Shaping a minibinder for a Nocardia terpenica protein

The surface covered by the binder is mostly helical, bordered by loops and short strands, and mixes hydrophobic with polar side chains. It belongs to an AAA-associated domain-containing protein from Nocardia terpenica, possibly represented here by a single domain.

Target: PTTSTTAKQIFARAAQSNSPLISAITQTLTTTPHHQIPTAFFLNLLRRNLTDTTAQQQLRIAIDWGRYGELFDYDADDQLLIRGSVEG

Starting minibinder, 75 residues: NSEEYKEYYDKLQELIEEKGDEWDEEFEKVLNQYMKENGIESVEDLSPEDADKVMGKALLKFIPKVLAEVDEALN

All structures and effects come from comparing computer predictions, and none is measured. The starting design has no reliably predicted placement on the target. Each step edits the incumbent, the best binder so far.

Problem: What do D52I and K57A, in the binder's second helix, do?

Solution: Predicted binding stays about level, so neither is kept. Ile52 lies against the target's Leu21, Leu46 and Gln58, and Ala57 against its Pro20, but these contacts bring no clear advantage.

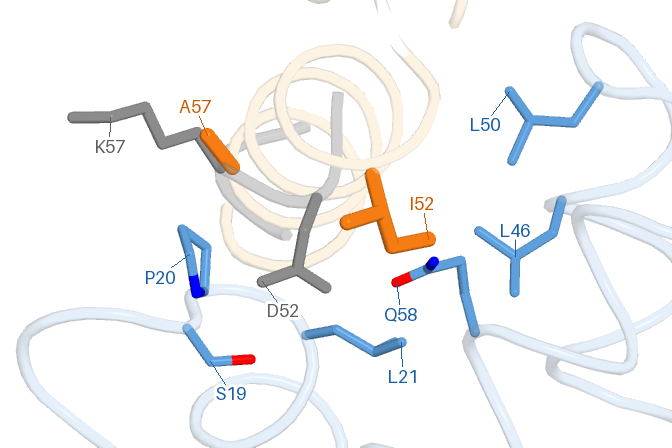
D52I and K57A near target Pro20, Leu21, Leu46 and Gln58, with old side chains gray, new ones orange and target residues blue. Throughout, dashed lines are the polar contacts of just the one model drawn; the text follows the consensus of the predictions, so the two can differ.

Problem: What happens with Y8F in the first helix?

Solution: The edit is predicted to diminish binding and is dropped. It removes a hydroxyl, but neither version settles on the target, so contacts cannot explain the loss.

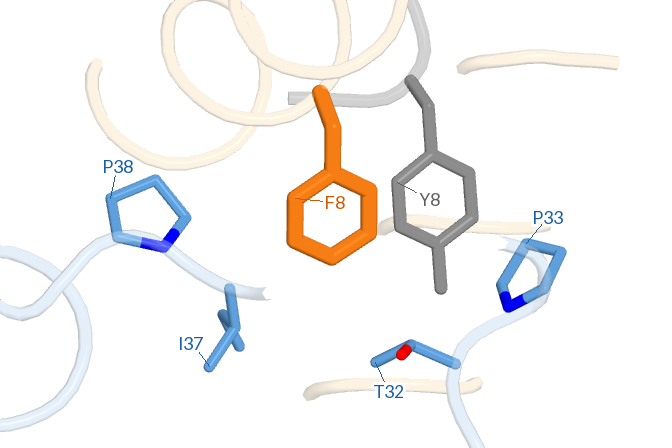
Y8F near target Thr32 and Pro33.

Problem: How do E4Y and W23Q, both in the first helix, fare?

Solution: Together they are predicted to boost binding, and both enter the incumbent. The binder now has a defined position: Tyr4 rests on target Pro33, while Gln23 hydrogen-bonds to the backbone of target Leu45 and leans against its Arg48. Rings suit proline and amides suit exposed backbone, so either edit could be responsible.

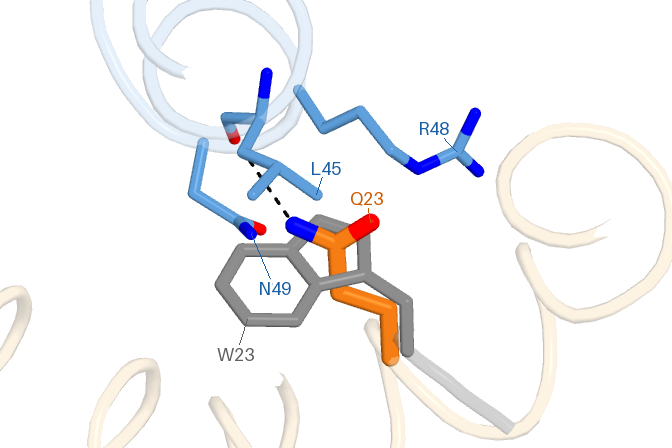
W23Q near target Leu45, Arg48 and Asn49.

Problem: What follows from I16M and Q23Y in the same helix?

Solution: The pair is predicted to diminish binding and is discarded. Met16 meets target Phe41 and Leu45, as isoleucine does. Tyr23 stays against target Leu45 and Arg48 but lacks glutamine's backbone hydrogen bond, a plausible cost. Binder Leu59 and Phe62 also lose contact with target Leu46 and Leu45, respectively.

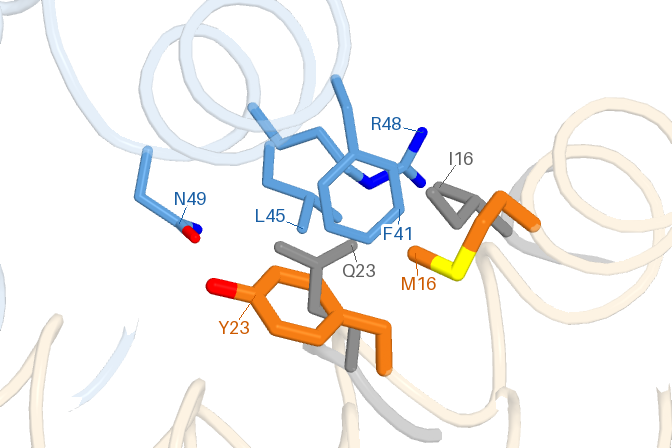
Q23Y and I16M near target Phe41, Leu45 and Arg48.

Problem: What does Y9I do in the first helix?

Solution: It is predicted to boost binding greatly and is kept. Both side chains touch target Pro38, and binder Leu59 loses target Leu46, so the contacts leave the gain unexplained. Perhaps the smaller isoleucine lets the helix sit more snugly.

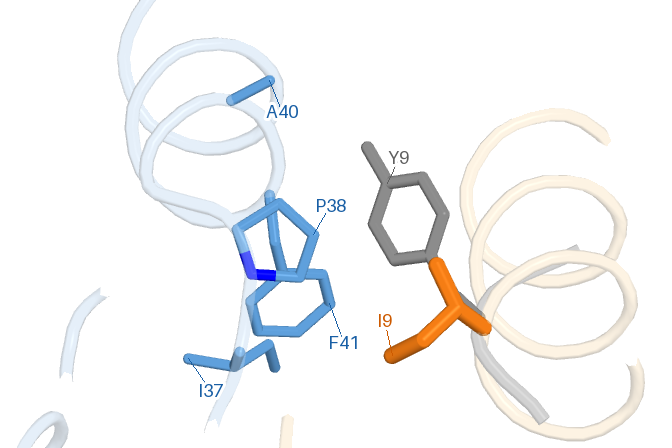
Y9I near target Pro38.

Problem: How does the first helix take Y5D and D24L?

Solution: These edits are predicted to diminish binding severely and are dropped. The binder no longer has a dependable placement. In the incumbent, Tyr5 spans target Pro33, His34 and Gln36, while Asp24 forms a salt bridge with target Arg48 and a hydrogen bond with its Asn49. Losing the broad ring, the carboxylate or both could be the cause.

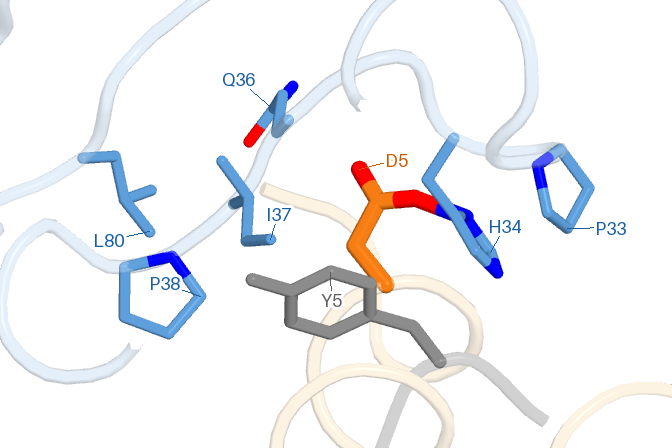
Y5D near target Pro33, His34 and Gln36.

Problem: What comes of A51I in the second helix?

Solution: This edit is predicted to boost binding and joins the incumbent. Alanine makes no lasting contact, whereas isoleucine reaches target Leu50, Thr54 and Gln58, probably filling unused space. Binder Asp52 gains contact with target Ser19, and Asp52 and Lys53 gain hydrogen bonds to the backbone of target Leu21 and Asn18, respectively. Binder Met55 leaves target Asn49.

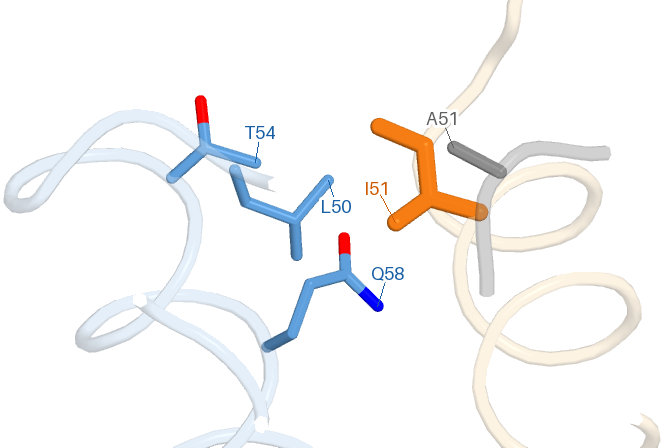
A51I near target Leu50, Thr54 and Gln58.

Problem: What about the charge reversal K53E in that helix?

Solution: Little changes in predicted binding, and lysine stays. Glutamate keeps the contact with target Pro20 but loses the hydrogen bond to the backbone of target Asn18, which therefore seems dispensable.

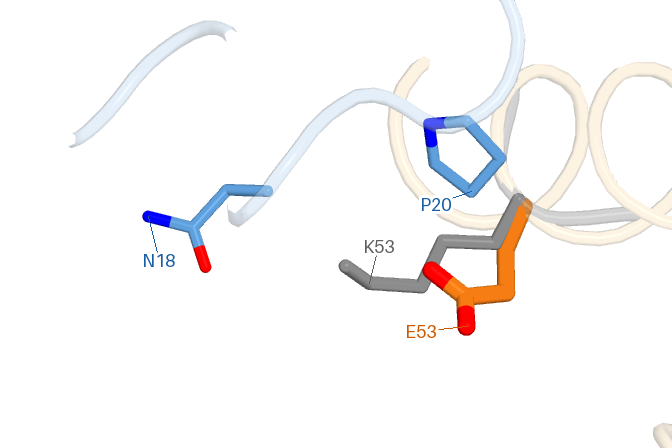
K53E near target Asn18 and Pro20.

Problem: What do D21E and D24L do in the first helix?

Solution: They are predicted to diminish binding, and neither is kept. Both aspartates form salt bridges with target Arg48; Glu21 makes no stable contact, and Leu24 merely grazes target Asn49 instead of hydrogen-bonding to it. Binder Gln23 and the backbone of Ile16 gain hydrogen bonds to that arginine, while Gly20 loses one and packing thins elsewhere. The missing charge pairing is a likely cost.

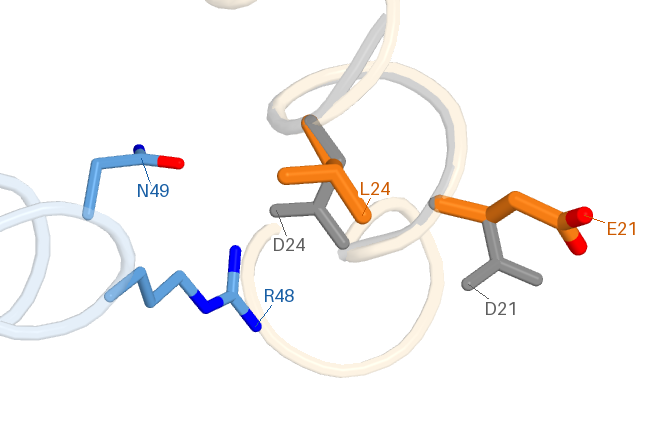
D24L and D21E near target Arg48 and Asn49.

Problem: How do the loop edits N1S and E44K fare?

Solution: Predicted binding is much the same, so the incumbent stands. Neither original residue engages the target consistently. Ser1 only brushes target His34, and Lys44 finds no regular partner.

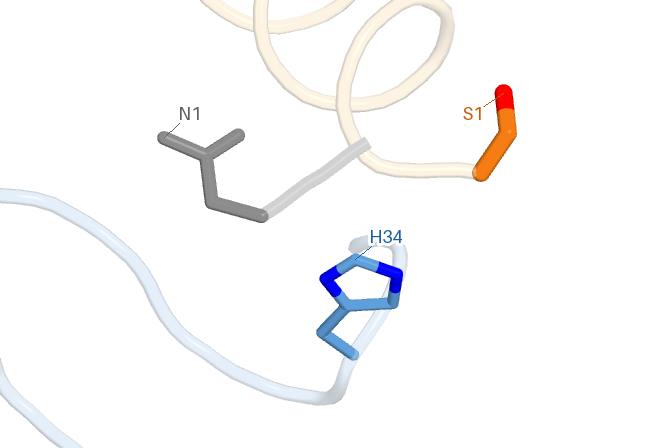
N1S near target His34, with the old binder overlaid on the new pose.

Problem: What does L67I do in the second helix?

Solution: The swap is predicted to be roughly neutral and is not adopted. Leucine lies against target Thr28 and Thr31, which isoleucine only skims, suggesting that a close fit matters little here.

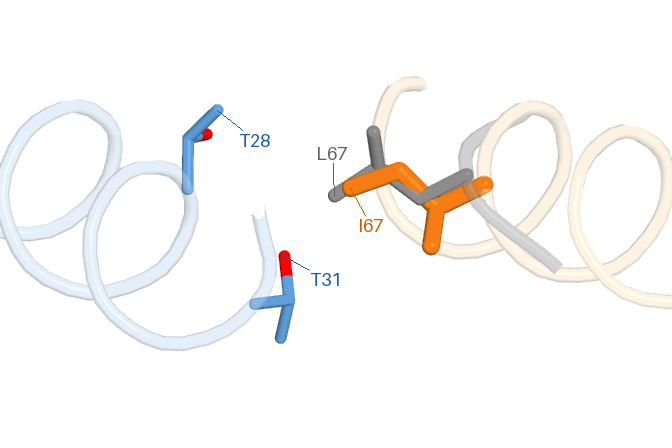
L67I near target Thr28 and Thr31.

Problem: What results from F27E in the first helix with D52Y in the second?

Solution: The combination is predicted to diminish binding sharply and is discarded. Glu27 trades ring packing against target Asn49 for a hydrogen bond. Tyr52 retains target Ser19 and Leu21 and reaches Gln58, but loses the hydrogen bond to the Leu21 backbone. Binder Asp21, Pro48 and Ile51 also lose interactions with target Arg48, Gln58 and Leu50, respectively. Either edit may be shifting the helices.

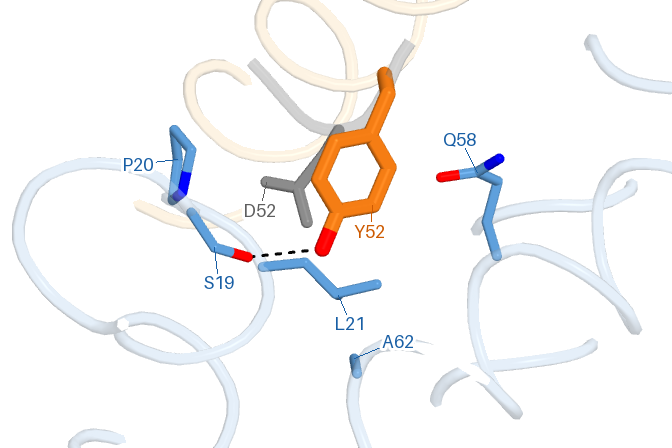
D52Y near target Ser19, Leu21 and Gln58.

Problem: What does K57M do in the second helix?

Solution: It leaves predicted binding essentially unchanged and is not kept. Methionine touches target Pro20 as lysine does, so the charge seems unnecessary. Binder Asp52 gains a backbone hydrogen bond to target Gln58, while Lys53 loses its bond to target Asn18.

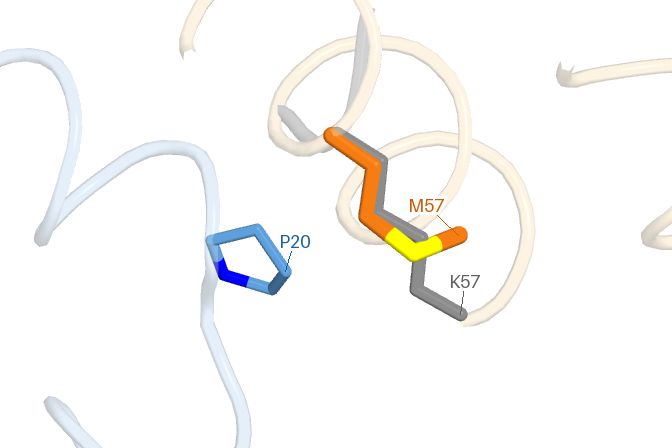
K57M near target Pro20.

Problem: How does D21L fare in the first helix?

Solution: No clear change in binding is predicted, and aspartate stays. Leucine gives up the salt bridge and hardly reaches target Arg48. That bridge appears expendable, hinting that Asp24 is the more important loss when both aspartates are replaced.

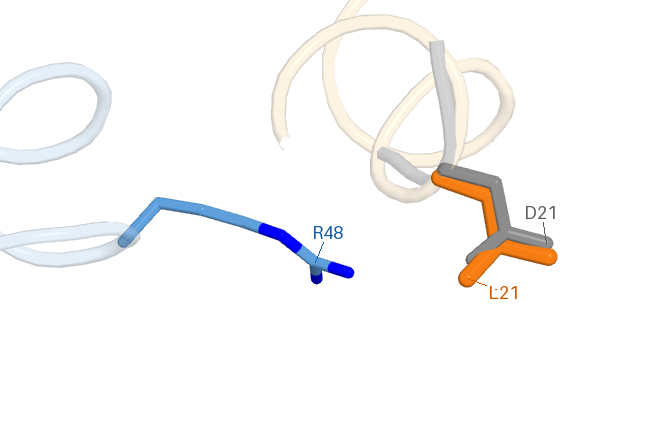
D21L near target Arg48.

Problem: What do Y8W and Q13M do in that helix?

Solution: Predicted binding holds about steady, and neither is adopted. Trp8 covers target Thr32 and Pro33 like tyrosine, and Met13 reaches target Ala40 and Phe41, which glutamine does not. Binder Tyr5 gains a hydrogen bond to the backbone of target Gln36, but Tyr4, Ile51 and Leu67 lose packing, perhaps cancelling the gains.

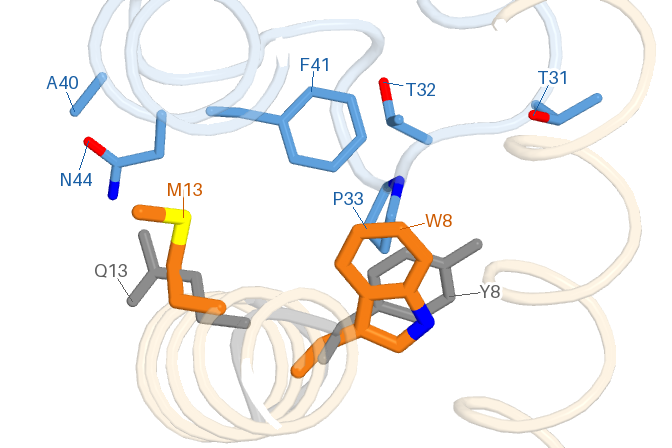
Y8W and Q13M near target Thr32, Pro33, Ala40 and Phe41.

Problem: What comes of I16M in the first helix with K57R in the second?

Solution: Their predicted effect on binding is negligible, so the incumbent remains. Met16 preserves contact with target Phe41 and Leu45, and Arg57 with target Pro20. Methionine's tolerance here points to Q23Y as the likelier cause of the earlier loss with I16M.

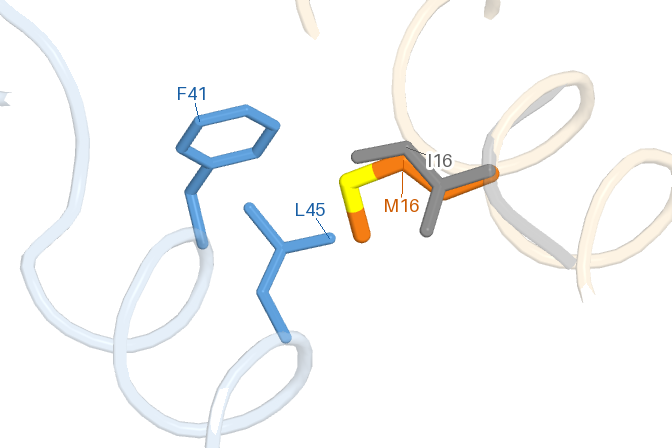
I16M near target Phe41 and Leu45.

The best design carries E4Y, Y9I, W23Q and A51I. It has a confidently modelled interface and is predicted to bind far better than the start.

Final design: NSEYYKEYIDKLQELIEEKGDEQDEEFEKVLNQYMKENGIESVEDLSPEDIDKVMGKALLKFIPKVLAEVDEALN

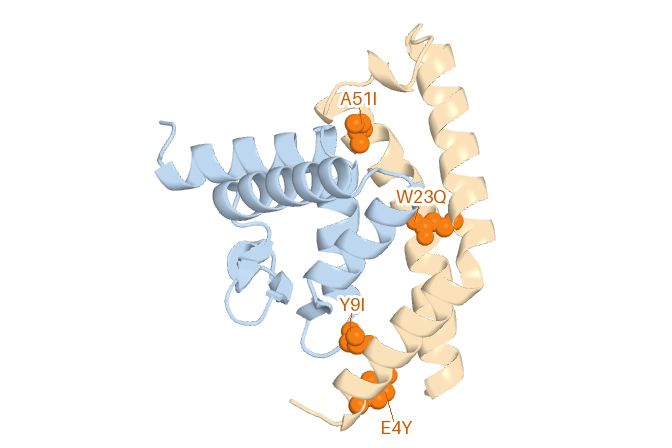
The final complex, with the target pale blue, the binder pale orange and side chains that differ from the start as orange spheres.

The predictions favor a hydrophobic center, with binder Leu12, Ile16, Leu59, Phe62 and Ile63 covering target Phe41 and Leu45, and Met55 and Leu60 extending the surface, though most of these go untested. They favor aromatic rings at binder positions 4, 5 and 8 around target Pro33, isoleucine over tyrosine at 9 against target Pro38, and isoleucine over alanine at 51 beside target Leu50. Around target Arg48 and Asn49, the preference appears to be for binder Gln23 and Asp24, with Phe27 alongside, and binder Asp52 suits target Ser19 and the Leu21 backbone.

Binder positions 21, 53, 57 and 67 tolerate the single substitutions tried. The changes to avoid, on evidence from paired edits, are aspartate at 5, a bulky ring at 23, leucine at 24, and glutamate at 27 combined with tyrosine at 52.